User: The target is UPF0102 protein DCR49_06690 from Delongbacteria bacterium.

Target sequence: MVTSKTDNKKTGNMGEDIAAQFLEDKGFRIIQRNFRYSTFGEIDIIAKQNEYLVFIEVKTYKTEEFGEPFLLVNRKKQEKIRKLAQIFMLQKKITDIDCRFDVIGIKIGKGDLGNLINHIDNAF

Starting minibinder sequence: SNEKTRKRLLKIRETLYKIADAVLEKLGEVIESDPGDQEMKDILFSMIRALLRLEKIVNRMIAAQ

Backbone model:
């Protein structure tokens, strides 16, 4: 059945688009989306806020479940994101030393309901 | 002179960037061709962290000229 995998990818893309717009509305400048390094991994959004280089993981909710367990990033994923951030900074020759790792949770609204957005700065 | 020191620092930074490119290229090769070689990956990531620290130091020294 194709709909489940296609729906998850489509929902994830929508959540990332919503997160990017939310960040821009908050005055962030999006540097890059979907930064990938070989098959090692990917960072969803890289943005600048003031003097911070911010690496953002976007998590999209599909159910009414809402809360910290869904927004938590396990230690293995945290370590991978930190390593990807180091690779990115070295590739781009960025000397900014203040980095931050954020998580944005998106619950996409249905019908008249708006989207729910939960932004956690310095999530890890 | 300060100009001479600045030229030396810029040359060091250029060399640092060449090393960084090589380290990143090698890391990509290991990930693709030998992903189970954790020792090599650990070494290369340690080098990446050291290069980021060195770049910061060199840039601060250039700015101080």
């Amino acid at each position: 059945m194709v709909t489940s995998k296609t729906d998850n990818k489509k929902t994830g893309n929508m959540g990332e688009d919503i997160a990017a717009q939310f960040l821009e509305d908050k005055g962030f400048r999006i540097i890059q989306r979907n930064f990938r390094y070989s098959t090692f991994g990917e960072i969803d959004i890289i943005a600048k806020q003031n003097e911070y280089l911010v690496f953002i993981e976007v998590k999209t909710y599909k159910t009414e479940e809402f809360g910290e367990p869904f927004l938590l990033v396990n230690r293995k994923k945290q370590e991978k994101i930190r390593k990807l951030a180091q690779i990115f900074m070295l590739q781009k020759k960025i000397t900014d030393i203040d980095c931050r790792f954020d998580v944005i949770g998106i619950k996409i609204g249905k019908g008249d309901l708006g989207n729910l957005i939960n932004h956690i700065d310095n999530a890890f | 002179s300060n100009e001479k020191t600045r030229k030396r620092l810029l040359k060091i930074r250029e060399t640092l960037y060449k090393i960084a490119d090589a380290v990143l290229e090698k890391l990509g090769e290991v990930i693709e061709s030998d992903p189970g070689d954790q020792e090599m990956k650990d070494i290369l990531f340690s080098m990446i962290r050291a290069l980021l620290r060195l770049e910061k130091i060199v840039n601060r020294m250039i700015a101080a000229q």

Reply: The structures and binding changes described here are computed predictions, not experimental observations.

User: What happens with Asp21 to Trp, Gly28 to Val and Glu32 to Thr in the binder?

Reply: The predicted effect is strongly negative against the starting design, our reference. All three sit on helix 1, where Asp21 grazes target Lys93, the Gly28 backbone hydrogen-bonds to target Tyr37, and Glu32 hydrogen-bonds to target Ser38 and the Thr39 backbone. The mutant has no reliable pose, so its new contacts are unknown.

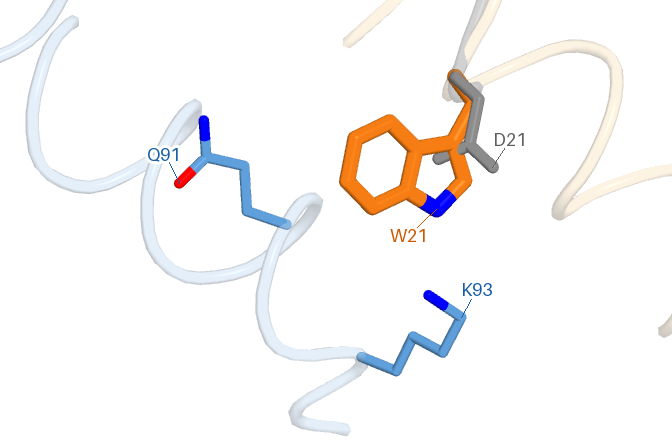
Asp21 to Trp overlaid on the reference pose near target Gln91 and Lys93, with the old side chain gray, the new one orange and target residues blue. Here and below, any dashes link polar atoms that lie close in one sampled model; some don't hold up in repeat predictions, and the text doesn't count them.

User: What about Leu24 to Arg with Gly28 to Ala?

Reply: This design scores far below the reference. Leu24, on helix 1, lies against target Ile87, Leu90 and Gln91. Arginine would bring a charge into that largely nonpolar patch, and alanine may crowd target Tyr37, but neither effect is isolated.

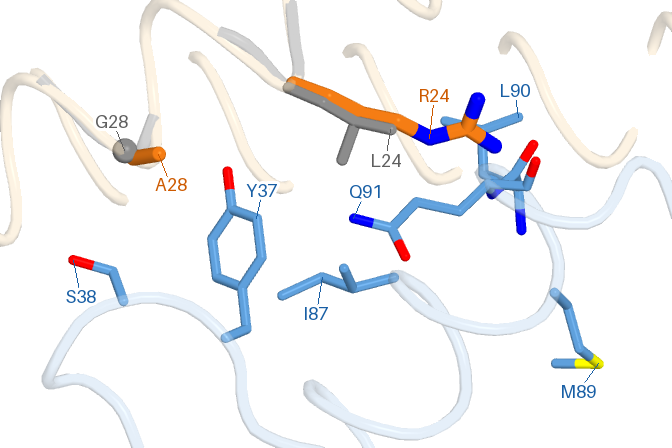
Leu24 to Arg and Gly28 to Ala overlaid near target Tyr37, Ile87, Leu90 and Gln91.

User: And Leu27 to Phe, Ile48 to Tyr and Lys56 to Gly?

Reply: They are predicted to impair binding severely. Leu27 meets target Tyr37 and Ile87, while Ile48, on helix 2, meets target Gln86 and Leu90. Aromatic rings may be too bulky there. Lys56 has no lasting target contact, though glycine could destabilize its helix.

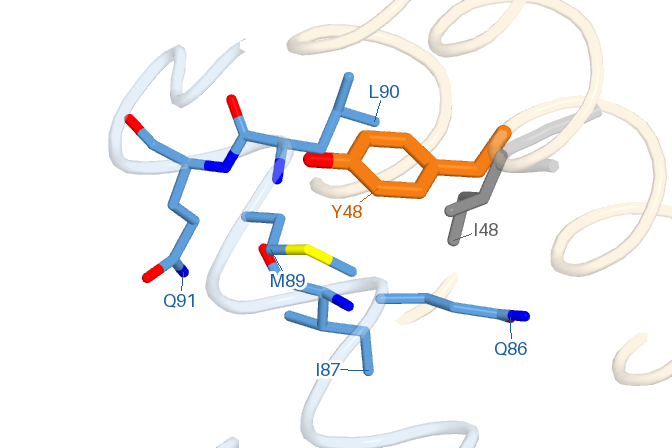
Ile48 to Tyr overlaid near target Gln86, Ile87 and Leu90.

User: How do Phe45 to Met, Leu52 to Glu and Lys56 to Asp fare?

Reply: This is expected to be a much weaker binder. On helix 2, Phe45 rests against target Phe40, Lys83 and Ile87, and Leu52 against target Gln86, Met89 and Leu90. No dependable pose emerges, but removing a ring and placing an acid beside nonpolar side chains could both weaken packing.

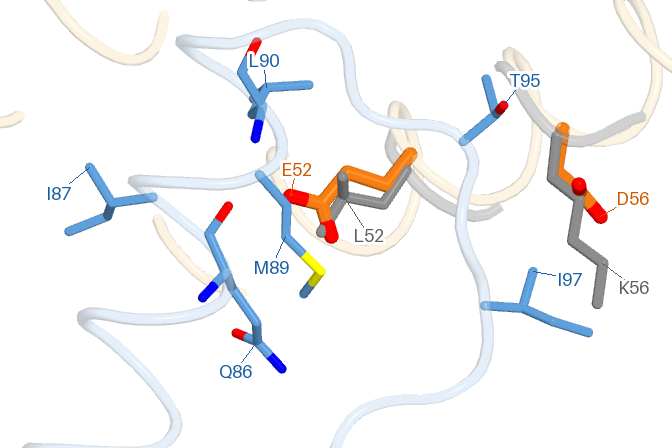
Leu52 to Glu and Lys56 to Asp overlaid near target Gln86, Met89, Leu90 and Thr95.

User: What do Ala20 to Lys, Gly28 to Ser and Ile31 to Leu do?

Reply: Together they are predicted to be highly deleterious. On helix 1, Ala20 touches target Leu90, and Ile31 fits against target Tyr37, Thr39 and Phe40. Lysine and serine may need more room than is available, while leucine's different branching could alter the fit.

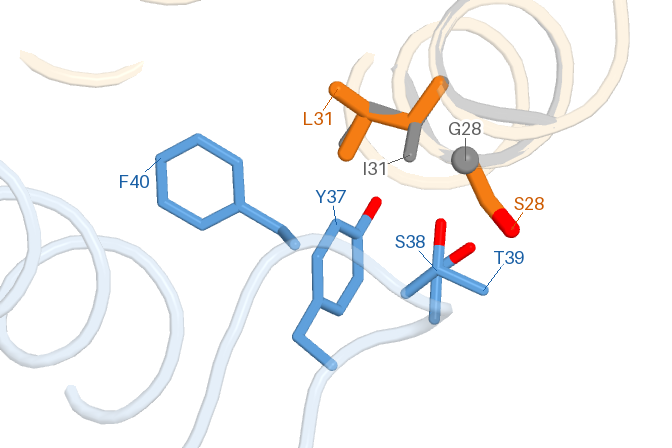
Ile31 to Leu and Gly28 to Ser overlaid near target Tyr37, Ser38, Thr39 and Phe40.

User: What about Ala20 to Gly with Arg60 to Glu?

Reply: The design scores far below the reference. Glycine removes the methyl group touching target Leu90 and tends to loosen helices. Arg60, on helix 2, has no stable target contact in the reference, although reversing its charge may also matter.

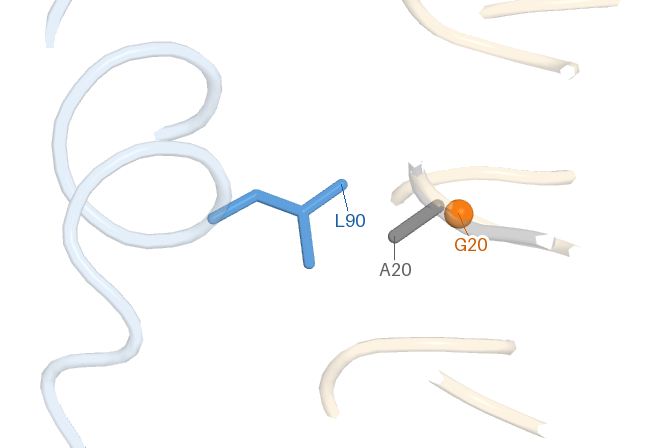
Ala20 to Gly overlaid beside target Leu90.

User: And Ala20 to Gly with Glu25 to Asp and Leu52 to Asp?

Reply: The predicted effect is again strongly negative. Ala20 and Leu52 both help cover target Leu90, so this design plausibly loses nonpolar packing from both helices. Glu25, on helix 1, only brushes target Tyr37, but aspartate generally suits helices less well.

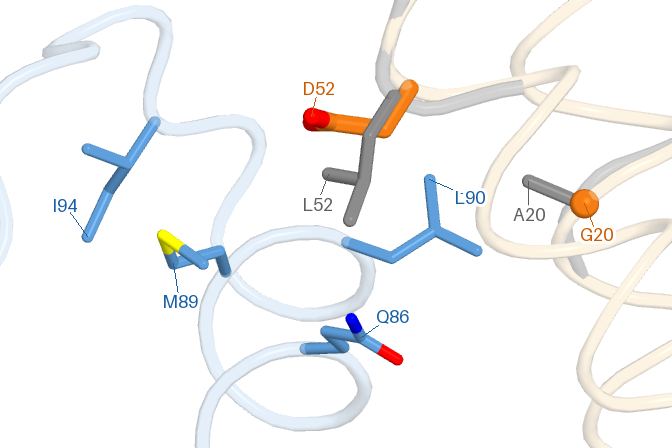
Leu52 to Asp and Ala20 to Gly overlaid near target Gln86, Met89, Leu90 and Ile94.

User: How about Leu10 to Lys, Ala20 to Gly and Glu25 to Asp?

Reply: A much weaker binder is expected. Leu10 makes no persistent target contact, so any effect there may act through the binder's fold. The glycine that removes the methyl beside target Leu90 is a recurring suspect, but it has not appeared alone.

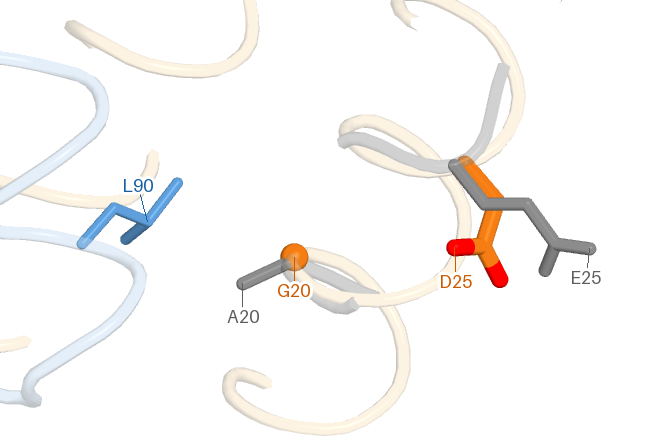
Glu25 to Asp and Ala20 to Gly overlaid on the reference pose, with target Leu90.

User: What follows from Gly28 to Gln, Ile31 to Leu and Phe45 to Ala?

Reply: They are predicted to impair binding greatly. Ile31 and Phe45 both lean on target Phe40, and alanine would leave a gap where the binder's ring sits. Glutamine may also hinder the backbone's approach to target Tyr37. Without a trustworthy pose, both explanations are inferences.

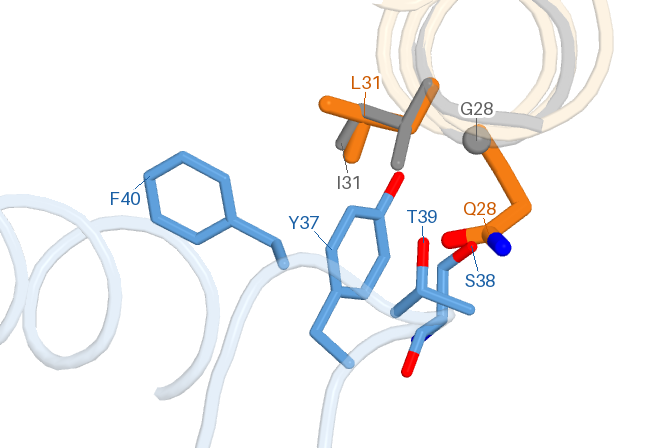
Ile31 to Leu and Gly28 to Gln overlaid near target Tyr37, Ser38, Thr39 and Phe40.

User: And Phe45 to Arg with Leu52 to Pro?

Reply: This pair is predicted to be strongly deleterious. Arginine would replace the ring against target Phe40 and Ile87 with a positive charge near target Lys83. Proline lacks a backbone amide hydrogen and may kink helix 2 where it meets target Met89 and Leu90.

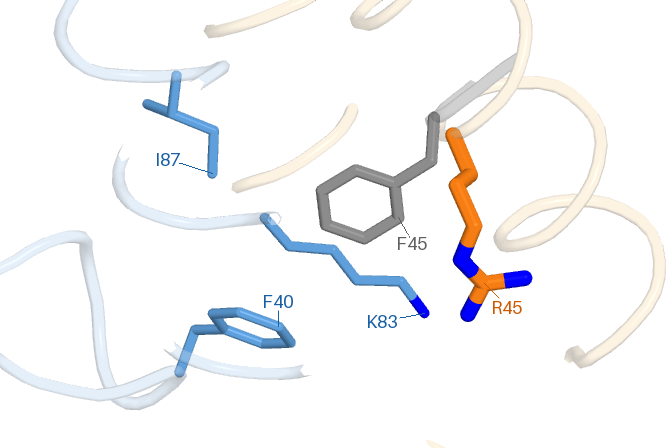
Phe45 to Arg overlaid near target Phe40, Lys83 and Ile87.

User: What about Ala20 to Gly, Glu25 to Asp and Phe45 to Leu?

Reply: The design scores far below the reference. Leucine stays hydrophobic but may cover target Phe40 and Ile87 less well than a ring. The other two mutations also occur in poorly scoring designs that keep Phe45, so leucine's own effect is unclear.

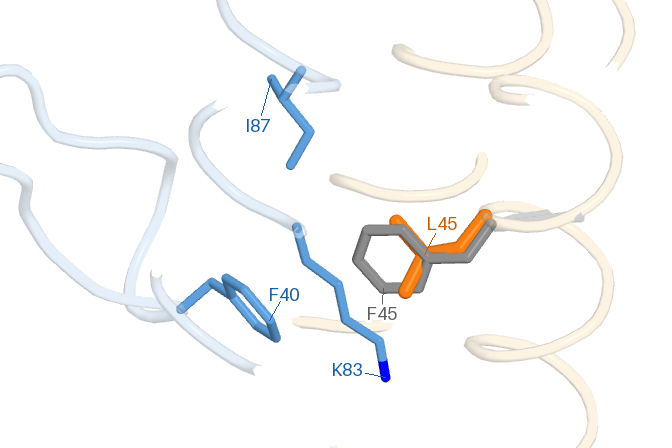
Phe45 to Leu overlaid near target Phe40, Lys83 and Ile87.

User: How do Leu24 to Lys, Ile48 to Val and Glu55 to Ala compare?

Reply: Their predicted effect is negative and large. Leu24 and Ile48 both contact target Leu90, so charging one and shortening the other could erode the hydrophobic center. Alanine may also forfeit the contact that Glu55, on helix 2, makes with target Thr95.

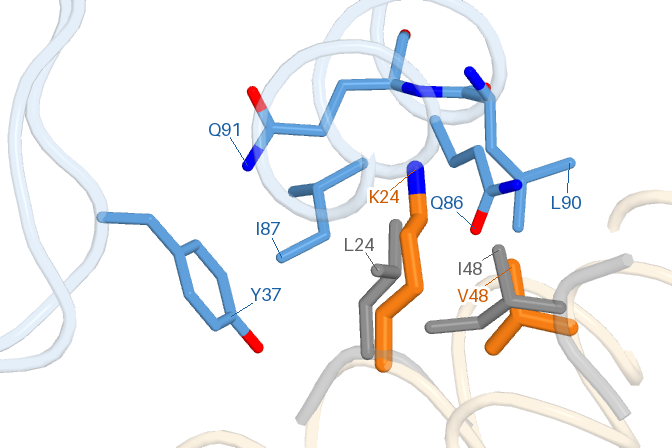
Leu24 to Lys and Ile48 to Val overlaid near target Tyr37, Gln86, Ile87 and Leu90.

User: And Glu32 to Val, Phe45 to Tyr and Arg49 to Glu?

Reply: This is expected to be a far weaker binder. Valine's side chain cannot hydrogen-bond to target Ser38 or Thr39, tyrosine adds a hydroxyl near target Phe40, and glutamate reverses the charge resting on target Gln86. Any of these could contribute.

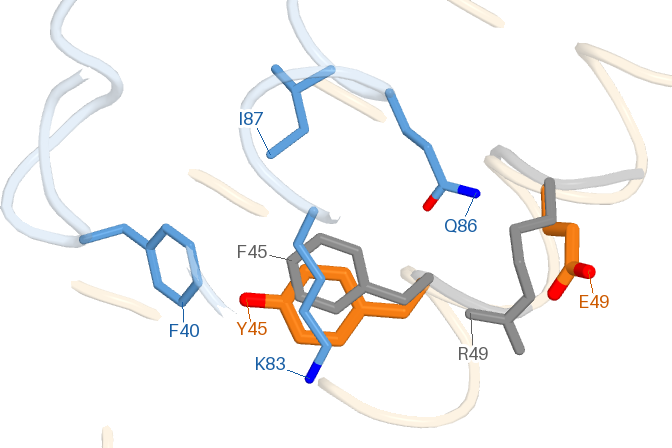
Phe45 to Tyr and Arg49 to Glu with target Phe40, Lys83, Gln86 and Ile87.

User: What happens with Ala20 to Tyr, Glu32 to Arg and Glu55 to Asp?

Reply: They are predicted to be highly deleterious, leaving the starting design as the reference. Tyrosine may not fit alanine's space beside target Leu90. Arginine probably disrupts the hydrogen bonds to target Ser38 and Thr39, and aspartate has less reach toward target Thr95.

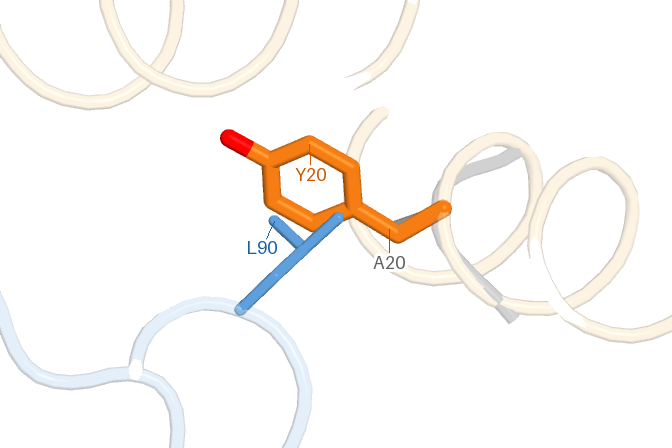
Ala20 to Tyr overlaid beside target Leu90.

User: What about Glu25 to Phe, Lys41 to Ile and Leu52 to Phe?

Reply: This design scores above the reference and replaces it. Phe52 keeps leucine's contacts with target Gln86, Met89 and Leu90 and also reaches Thr95. Neither Phe25 nor Ile41, on helix 2, steadily touches the target.

Elsewhere, Asp21 gains a salt bridge with target Lys93, Gly28 a backbone hydrogen bond to target Ser38, and Lys56 a contact with target Thr95. Ala20 leaves target Leu90, Ile31 leaves target Tyr37, and Glu32 loses its bond to the target's Thr39 backbone. No single mutation can take the credit.

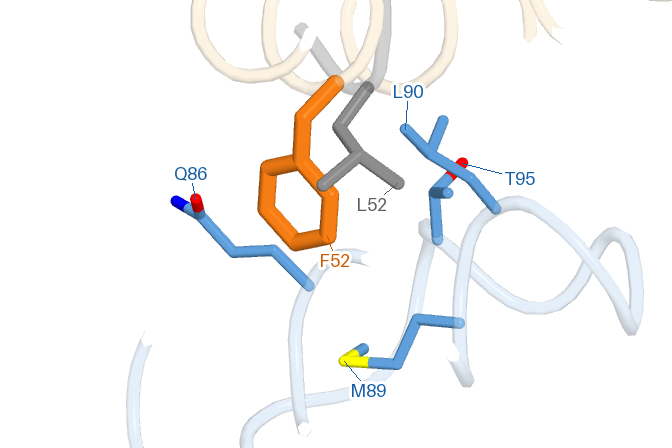
Leu52 to Phe with target Gln86, Met89, Leu90 and Thr95.

User: And Phe52 to Leu with Glu55 to Gln?

Reply: The pair is predicted to improve binding and gives the new reference, which keeps Phe25 and Ile41. Leu52 holds target Gln86, Met89 and Leu90 but loses Thr95. Where Glu55 rests on target Thr95, Gln55 only skims it, Leu90 and Lys93.

Ala20, Leu27 and Ile31 gain packing against target Leu90, Ile87 and Tyr37, respectively, while the Asp21 salt bridge and the Gly28 bond to target Ser38 disappear. Better seating of helix 1 may outweigh those polar losses, though the two mutations' roles cannot be separated.

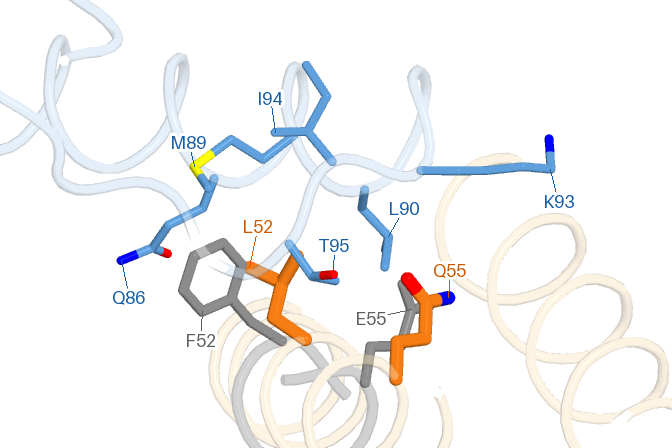
Phe52 to Leu and Glu55 to Gln with target Met89, Leu90, Lys93 and Thr95.

User: How do Arg49 to Asp, Leu52 to Gln and Lys56 to Asp fare?

Reply: The predicted effect is negative, so the reference stands. Asp49 and Gln52 hydrogen-bond to target Gln86, and Asp56 trades lysine's packing against target Thr95 and Asp96 for a bond to the Asp96 backbone. However, position 52 loses target Met89 and Leu90, while Leu27, Ile48 and Leu51 lose target Ile87, Gln86 and Leu90, respectively. The new hydrogen bonds apparently fail to repay the lost packing.

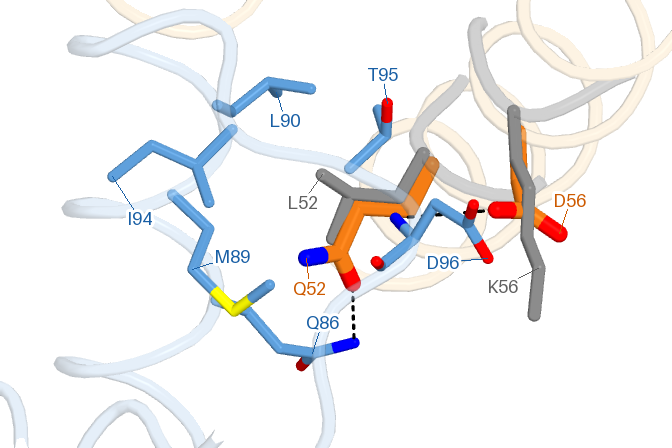
Leu52 to Gln and Lys56 to Asp with target Gln86, Met89, Leu90, Thr95 and Asp96.

User: Which design is best overall?

Reply: The one carrying Glu25 to Phe, Lys41 to Ile and Glu55 to Gln, which is expected to be a much stronger binder than the start.

Final sequence: SNEKTRKRLLKIRETLYKIADAVLFKLGEVIESDPGDQEMIDILFSMIRALLRLQKIVNRMIAAQ

Its interface is confidently predicted, yet none of the changed residues makes a firm target contact, so their own contacts do not explain the gain.

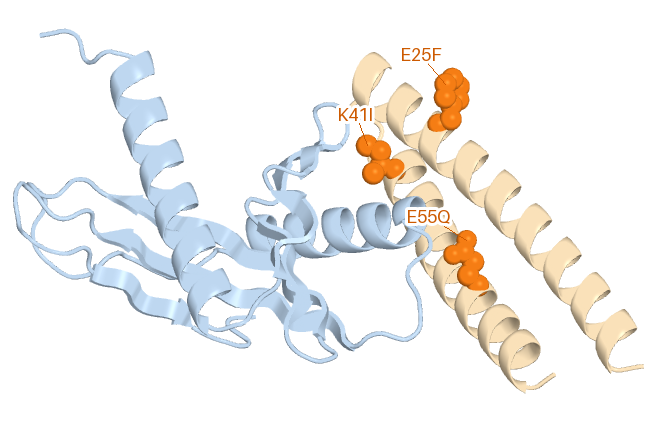
The final complex, with the target pale blue, the binder pale orange and side chains that differ from the start as orange spheres.

User: What does this target want from a binder?

Reply: The predictions favor a hydrophobic face spanning both helices and covering target Tyr37, Phe40, Ile87, Met89 and Leu90. That face uses aliphatic Leu24, Leu27, Ile31, Ile48, Leu51 and Leu52, aromatic Phe45, and small Ala20 and Gly28. Position 52 also accommodates phenylalanine. The backbones of Leu24 and Gly28 hydrogen-bond to target Tyr37.

The modelled rim is more polar. Tyr17 meets target Lys93, Arg49 meets target Gln86, and Lys56 lies against target Thr95 and Asp96. Asn59 hydrogen-bonds to target Thr95, and Arg60 forms a salt bridge with target Asp96.

The predictions disfavor designs that put charged or polar groups in the hydrophobic face, enlarge positions 20 or 28, replace Phe45, or introduce glycine or proline into the helices. Because every design combines mutations, these preferences are inferred from patterns across designs.